Target, an HNH domain-containing protein from a bacterium: MRIKVDKADQMFSWYVRKRDDHCMRCLSPVGYNLKGQPNTHENSHYFGRRKENTRYDPENCDTLCTACHVTWGSEDREDYRDFKIKQLGEEGFKNLMIRSYLTKKKDRAASYIYAKTLYDSIPSLE

Starting nanobody binder, numbered sequentially along its chain: QVQLQESGGGLVQAGGSLRLSCTASGRTSDIYASGWFRQAPGKEREFVATVSSSRGRTDYADSVKGRFTISRDNAKNTVYLQMNSLKPEDTAVYYCAAGPFGPSPRGRSKPYWGQGTQVTVSS

This is the structural model for those sequences.
Amino acid sequence: MRIKVDKADQMFSWYVRKRDDHCMRCLSPVGYNLKGQPNTHENSHYFGRRKENTRYDPENCDTLCTACHVTWGSEDREDYRDFKIKQLGEEGFKNLMIRSYLTKKKDRAASYIYAKTLYDSIPSLE
Amino acid sequence: QVQLQESGGGLVQAGGSLRLSCTASGRTSDIYASGWFRQAPGKEREFVATVSSSRGRTDYADSVKGRFTISRDNAKNTVYLQMNSLKPEDTAVYYCAAGPFGPSPRGRSKPYWGQGTQVTVSS
């Protein structure tokens, strides 16, 4: 069975996970394969993936392990909100919310190029 | 930017208790979560417990649930790990960690780590 992977989503997930290097909730470290690519944890979107304007927005995305992704995504959304407000400030969080409501035409080739540029800009891990 | 100082480690008999402390200084407003990890000789560093700064939500590794309690004192910028019913298997260097908040255009966030404090549980 062939697994279909959106290249822009995968590249952006690598960027987010390498950028953060740990779960933002519980601090568990991200694992990497021999090529230095993230192979554990998940890219969590605060405003959902259907909102294209923020789908590839670095401020909308945080690395979470699977358990914390469930916790913040469903069991304790208020704690996730408090984290984002602390992370971005009240003004920054409000601006992200506004951006999440803006309509954006999909352009996944442009999104991929953007994500790869971000990923390549992260210094090598020790 | 953030410095973490652990204390409270030492030698204790099985069944005993210890309380570890981790005091943060510097830009402590950047910390969202704090926690404890441990590393036994020849093993990888493993998760022990965390507490979030905003709502005090706690999580524990299964191996310590019911025996260890993590707590924080925001006024002192200090996180505690109360370790009860200690077992020889709990012997390790215990590291305090604090998670800086999220993305920066200039680079990636990394947890801050303390220097570690030795806990030894004799049988």
């Amino acid at each position: 069975m062939r697994i279909k992977v959106d290249k822009a989503d995968q590249m952006f997930s690598w960027y987010v996970r390498k950028r953060d290097d740990h779960c933002m909730r519980c601090l568990s470290p991200v694992g990497y394969n021999l090529k230095g690519q993230p192979n554990t944890h998940e890219n969590s979107h605060y405003f959902g993936r259907r909102k294209e304007n923020t789908r590839y927005d670095p401020e909308n995305c945080d690395t979470l392990c699977t358990a914390c992704h469930v916790t913040w995504g469903s069991e304790d959304r208020e704690d996730y909100r408090d984290f984002k407000i602390k992370q971005l400030g009240e003004e920054g969080f409000k601006n992200l919310m506004i951006r999440s409501y803006l309509t954006k035409k999909k352009d996944r080739a442009a999104s991929y190029i953007y994500a790869k540029t971000l990923y390549d800009s992260i210094p090598s891990l020790e | 930017q953030v410095q973490l100082q652990e204390s409270g480690g030492g030698l204790v008999q099985a069944g005993g208790s210890l309380r570890l402390s981790c005091t943060a200084s510097g830009r402590t407003s950047d910390i969202y979560a704090s926690g404890w990890f441990r590393q036994a000789p020849g093993k990888e560093r493993e998760f022990v417990a965390t507490v979030s700064s905003s709502r005090g939500r706690t999580d524990y590794a299964d191996s310590v649930k019911g025996r260890f309690t993590i707590s924080r004192d925001n006024a002192k910028n200090t996180v505690y790990l109360q370790m009860n019913s200690l077992k020889p298997e709990d012997t390790a260097v215990y590291y305090c960690a604090a998670g800086p908040f999220g993305p920066s255009p200039r680079g990636r966030s990394k947890p801050y780590w303390g220097q570690g404090t030795q806990v030894t549980v004799s049988s």

All structures and binding effects described here are computed predictions; none are measured.

## Round 1

Problem: How would you describe the predicted impact of the binder substitution S34M on binding?

Solution: Negligible, most likely. S34 in CDR1 only grazes target L27, and the longer methionine finds no lasting partner. Binder R108 gains a hydrogen bond to the target K18 backbone, without evident benefit. The starting design remains the parent, the design on which the next round builds.

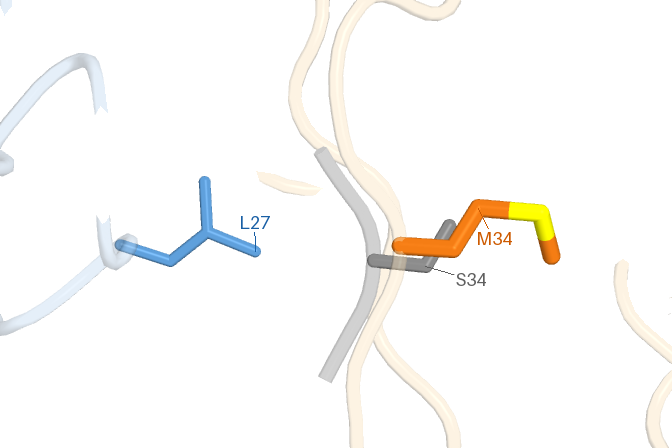
S34M near target L27, with the old side chain gray, the new one orange and target residues blue. Throughout, dashed lines are the polar contacts of just the one model drawn; the text counts only contacts that most of the models share.

## Round 2

Problem: Does Y32E/R55Y/R108F raise predicted binding?

Solution: It doesn't; it lowers predicted binding. In the parent, binder Y32 rests against target F83, binder R55 forms salt bridges with target E78 and D82, and binder R108 touches target L125. The variant cannot be placed reliably, so lost aromatic packing and charge pairing are only possible explanations. The parent stays.

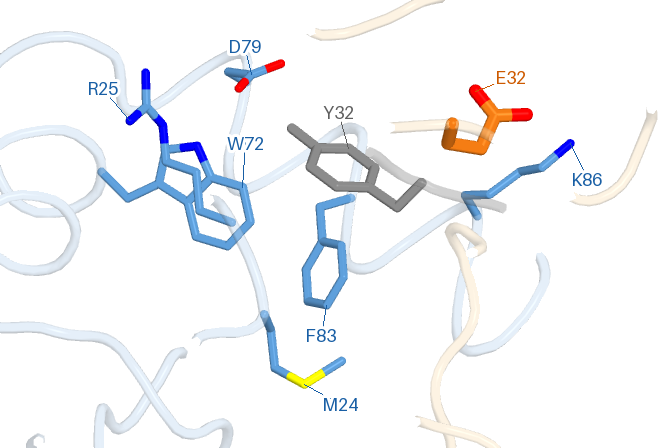
Y32E with target M24, R25, W72, D79, F83 and K86.

## Round 3

Problem: Is P100A predicted to be deleterious to binding of the target?

Solution: No; it is predicted to be highly advantageous. P100 in CDR3 lies against target H22, whereas alanine has no stable contact. Elsewhere, the binder S29 backbone gains a hydrogen bond to target K86 and binder F101 reaches target F83, while binder P103 and S109 lose contacts with target Q87 and R19, respectively. Removing the rigid proline may let the loops settle more favorably. This variant becomes the parent.

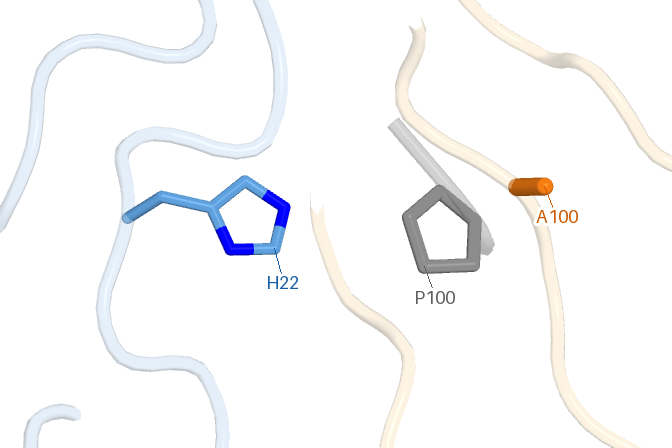
P100A beside target H22.

## Round 4

Problem: Does F101Y/P105V/P111L weaken the modelled interaction between binder and target?

Solution: Yes, it weakens the modelled interaction. In CDR3, Y101 keeps the ring's packing and adds a hydrogen bond to the target F83 backbone, V105 newly meets target L88, and L111 touches target L27 as well as H22. Binder S53, however, loses its hydrogen bond to target K86. Added contacts evidently do not guarantee improvement, and the parent is kept.

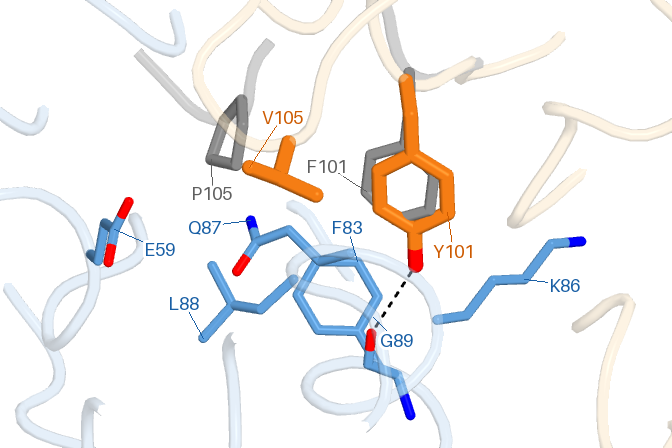
F101Y/P105V with target E59, F83, K86, Q87, L88 and G89.

## Round 5

Problem: What does S54R do to predicted affinity for the target?

Solution: It reduces predicted affinity. S54 in CDR2 hydrogen-bonds to target D79; arginine instead lies along target D82 and forms a salt bridge with it. Neighboring binder R55 loses its packing against target E78 and D79, which suggests that the new charge pair comes at a cost to existing contacts in this parent. The substitution is not kept.

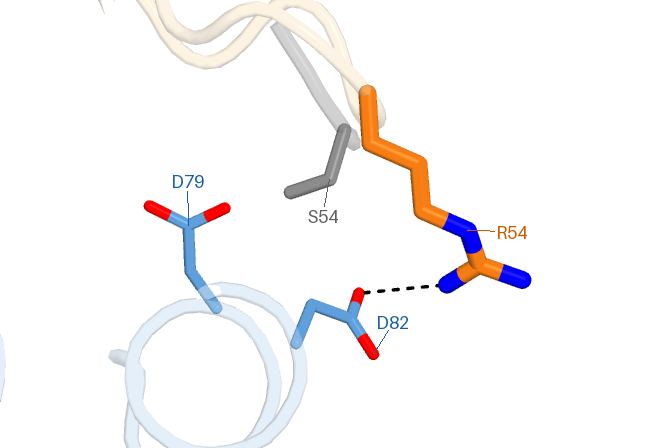
S54R near target D79 and D82.

## Round 6

Problem: How would you describe the predicted impact of S54R/R106Y/P111L on binding?

Solution: Positive, most likely. Binder R54 again trades target D79 for D82. In CDR3, Y106 lies against target P123 and L125, where arginine had no steady partner, and L111 adds target L27 to its H22 contact. Binder R108 bonds to the target P58 backbone, though it also nears the like charge of target R19. Since S54R alone is unfavorable, the gain plausibly involves the new nonpolar packing in CDR3. All three substitutions enter the parent.

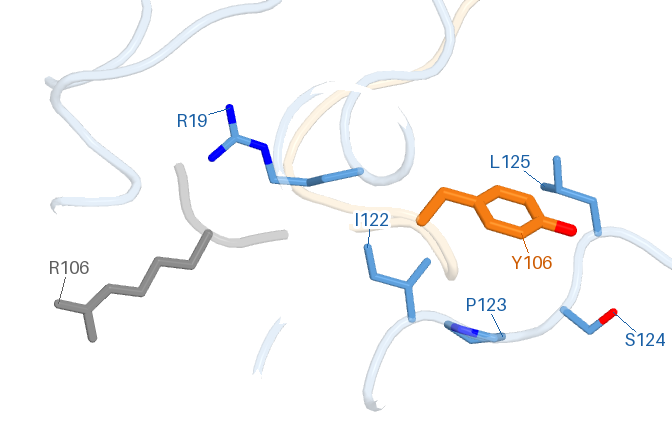
R106Y, with the old binder laid onto the new pose, near target R19, I122, P123, S124 and L125.

## Round 7

Problem: Does R54K/F101H/G107R raise predicted binding?

Solution: It doesn't; predicted binding falls. Binder K54 keeps the salt bridge to target D82, binder H101 still meets target F83, K86 and Q87, and binder R107 gains a hydrogen bond to the target Q87 backbone. Yet binder I31 and S53 lose their hydrogen bonds to target K86, and binder Y106 leaves target L125. These losses, or the more polar ring at 101, may be responsible. The parent stands.

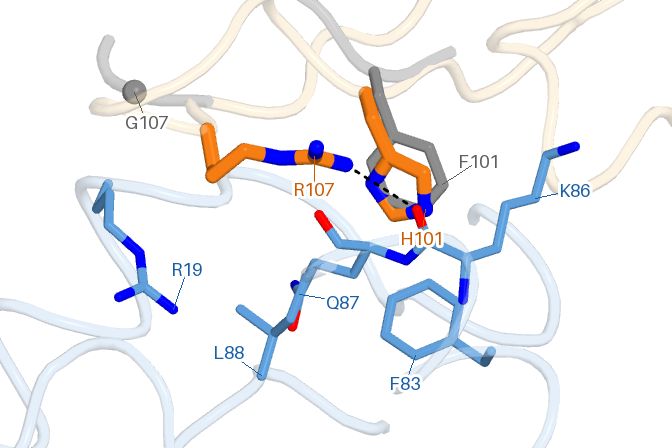
F101H/G107R with target R19, F83, K86, Q87 and L88.

## Round 8

Problem: Is Y106D expected to be deleterious to binding?

Solution: Yes, it is predicted to be deleterious. The CDR3 tyrosine covers target P123 and L125, while aspartate makes no lasting contact. Binder R108 also shifts its hydrogen bond from the backbone of target P58 to that of target R19. A short, acidic side chain probably cannot replace the ring's nonpolar packing. The parent keeps Y106.

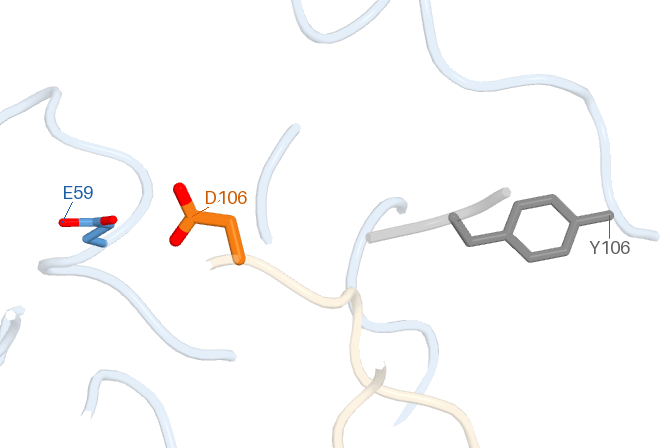
Y106D, with the old binder laid onto the new pose, near target E59.

## Round 9

Problem: Does Y32F weaken the computed interaction with the target?

Solution: Yes, the computed interaction weakens. Y32 in CDR1 sits against target M24 and F83 and hydrogen-bonds to target H22. Phenylalanine keeps the packing and adds target L27, but the hydrogen bond disappears, as does the contact of binder Y106 with target L125. Only a hydroxyl is removed, so it likely helps anchor the ring at this partly polar site. Y32 stays.

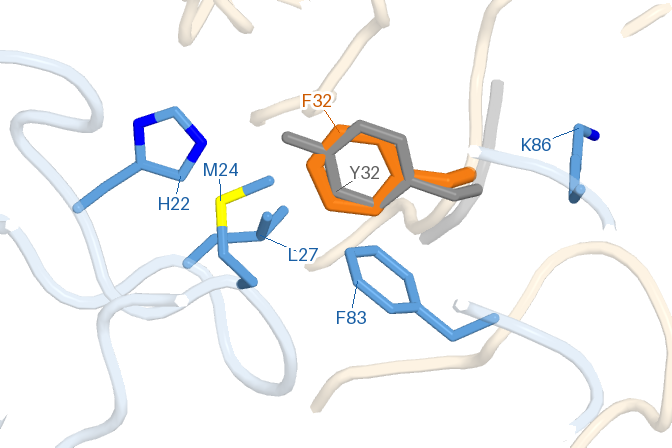
Y32F among target H22, M24, L27, F83 and K86.

## Round 10

Problem: What does S29R/S34I/L111M do to expected affinity?

Solution: It reduces expected affinity. Binder R29 keeps the backbone hydrogen bond to target K86, and binder M111 meets target H22 and L27 as leucine does. Binder position 34 loses its faint touch on target L27, and binder Y106 slips off target L125. These small changes do not clearly explain the decline. The parent is unchanged.

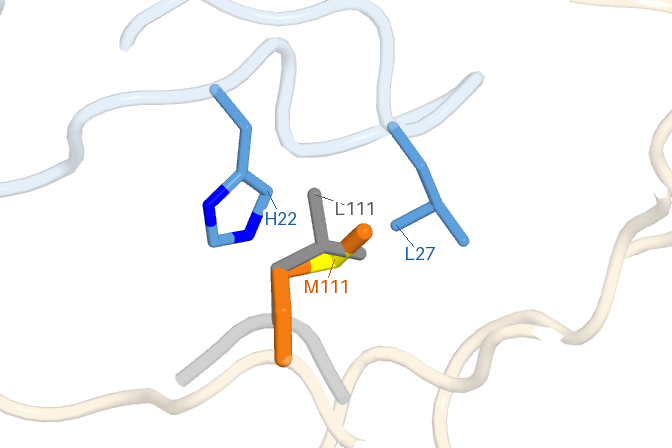
L111M beside target H22 and L27.

## Round 11

Problem: How would you describe the predicted impact of Y32F/D59S/F101Y on binding?

Solution: Strongly negative, most likely. Binder F32 lacks the hydrogen bond to target H22, and S59 in CDR2 gives up the salt bridge to target R25, while binder Y101 keeps the same packing partners. Binder S29, I31 and S53 all lose their hydrogen bonds to target K86. That loss may compound the cost already seen for Y32F, despite new contacts from binder R108 and S109. Nothing is carried forward.

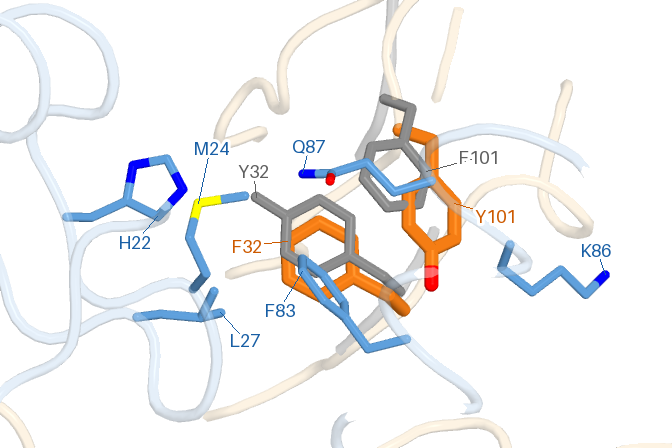
Y32F/F101Y with target H22, M24, L27, F83, K86 and Q87.

## Round 12

Problem: Does S29E/S53G/Y106R raise predicted binding?

Solution: It does, by prediction. Binder E29 retains the backbone hydrogen bond to target K86. Binder G53 loses serine's bond to that lysine and only brushes target D79, and binder R106 exchanges packing against target P123 and L125 for a glancing contact with target E59. The contacts, mostly losses, do not explain the gain. Longer-range charge attraction or glycine's flexibility may contribute, but neither is isolated. This variant becomes the parent.

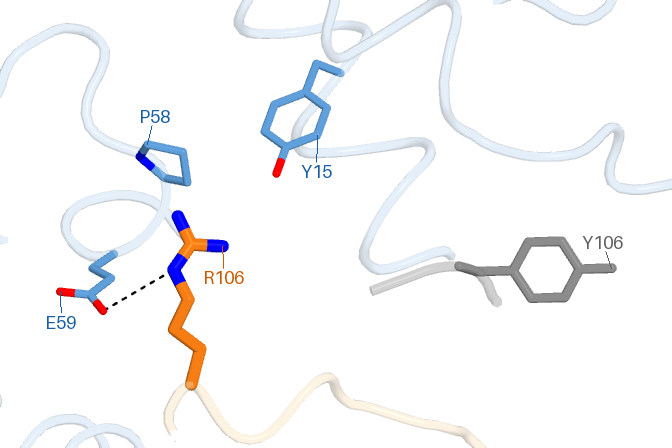
Y106R, with the old binder laid onto the new pose, near target Y15, P58 and E59.

## Round 13

Problem: Is D59E/G99A/G107S predicted to be deleterious to binding?

Solution: Yes, it is predicted to be severely deleterious. Binder E59 keeps the salt bridge to target R25 and adds packing against target R25 and C26. In CDR3, A99 presses more fully on target L27, and position 107 remains unengaged. However, binder I31 loses its bond to target K86, and binder R55 its salt bridge to target D82. The added bulk may displace the loops. The parent is retained.

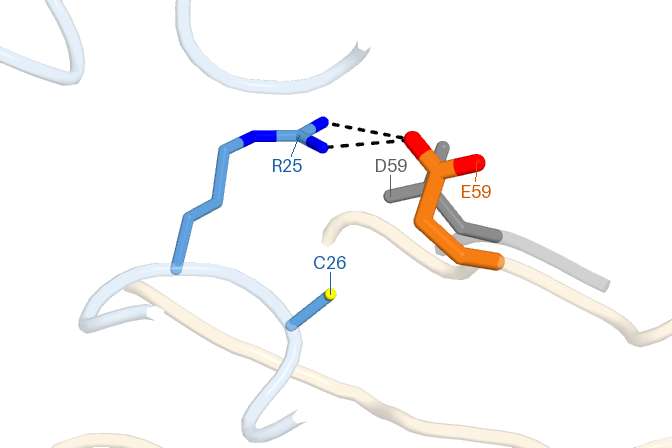
D59E beside target R25 and C26.

## Round 14

Problem: Does Y32S/G53A/P105Y weaken the modelled interaction?

Solution: Yes, the modelled interaction weakens greatly. Binder S32 scarcely reaches target M24 and F83 and lacks tyrosine's bond to target H22. Binder A53 and Y105 find no stable partners, and binder I31 loses its bond to target K86. Emptying the aromatic site is a likely cause, though the substitutions are not tested separately. The parent stays.

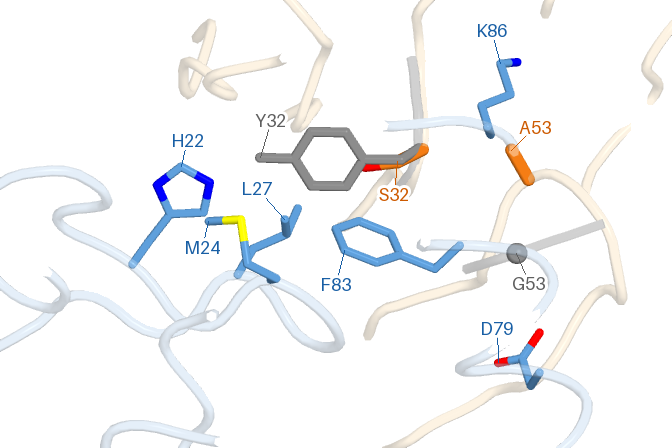
Y32S/G53A with target H22, M24, L27, D79, F83 and K86.

## Round 15

Problem: What does A33V/R55E/D59E do to predicted affinity?

Solution: It sharply reduces predicted affinity. V33 in CDR1 contacts target L27 as alanine does, and binder E59 still pairs with target R25. The clearest change is at binder position 55, where the salt bridges to target E78 and D82 vanish. This acidic patch probably repels glutamate, although D59E, also present in round 13, may share the cost. None is kept.

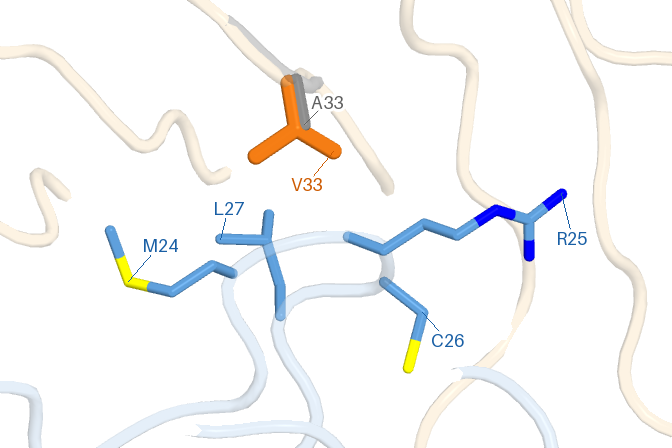
A33V near target M24, R25, C26 and L27.

## Round 16

Problem: How would you describe the predicted impact of D59Y/R106L/L111V on binding?

Solution: Negligible, most likely. Binder Y59 loses the salt bridge to target R25, binder L106 makes fuller contact with target E59, and binder V111 preserves the packing against target H22 and L27. Binder R57 also gains packing against target D76 and D79. Either the salt bridge is dispensable or the gains offset its loss. The parent remains.

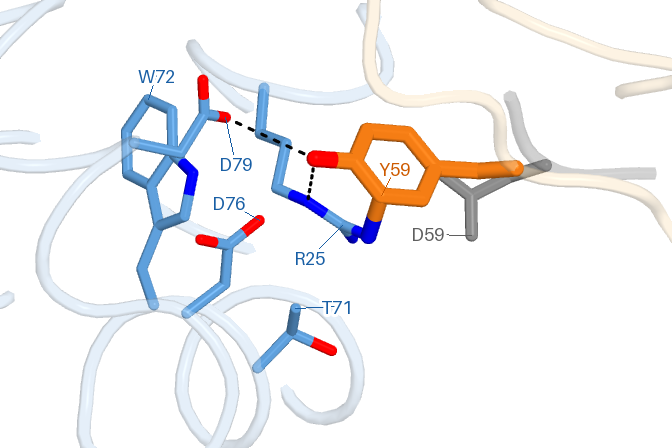
D59Y with target R25, T71, W72, D76 and D79.

## Round 17

Problem: Does R54K/G107D/S109L raise predicted binding?

Solution: It doesn't; it lowers predicted binding. Binder K54 touches target D82 without arginine's salt bridge. In CDR3, D107 stays unengaged, while L109 turns faint contacts into packing against target M24 and a backbone hydrogen bond to target H22. Binder Y32 switches its hydrogen bond from target H22 to the target F83 backbone, and binder E29 and I31 release target K86. This CDR1 rearrangement may outweigh the gains. The parent is kept.

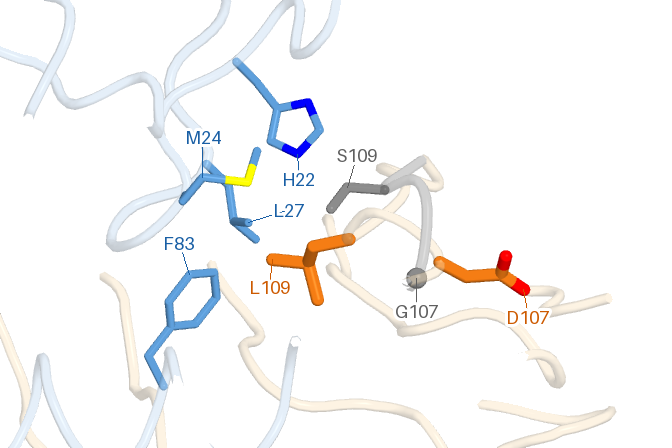
S109L/G107D with target H22, M24, L27 and F83.

## What this target wants

The best design is the parent from round 12: QVQLQESGGGLVQAGGSLRLSCTASGRTEDIYASGWFRQAPGKEREFVATVSGRRGRTDYADSVKGRFTISRDNAKNTVYLQMNSLKPEDTAVYYCAAGAFGPSPRGRSKLYWGQGTQVTVSS

It carries S29E/S53G/S54R/P100A/P111L, with position 106 back to arginine, and is predicted to bind far better than the start. Only P100A shows its benefit as a single substitution.

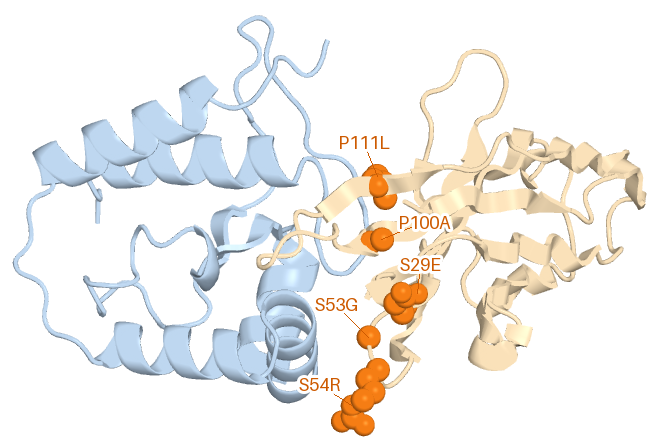
The final complex, with the target pale blue, the binder pale orange and side chains that differ from the start as orange spheres.

The predictions favor aromatic and nonpolar side chains around target H22, M24, L27 and F83. Binder position 32 does best as tyrosine, which offers both a ring and a hydroxyl. Binder F101 lies against target F83, K86 and Q87, and its more polar replacements appear only in unfavorable combinations. Binder A33, F37 and L111 meet target L27, and binder T50 touches target C26. Alanine is preferred to proline at binder position 100, apparently for its effect on loop shape.

They also favor complementary charges in CDR2: binder R54, R55 and R57 face the acidic patch of target D76, E78 and D82, although R54 is unfavorable when introduced alone. Binder D59 pairs with target R25 but can be replaced in at least one combination.

Finally, the predictions favor keeping the backbones of binder residues 29 and 31 hydrogen-bonded to target K86; every variant that loses the I31 bond fares worse. They argue against trimming binder Y32 and, on evidence from combined substitutions only, against glutamate at binder positions 55 or 59 and against replacing binder G107.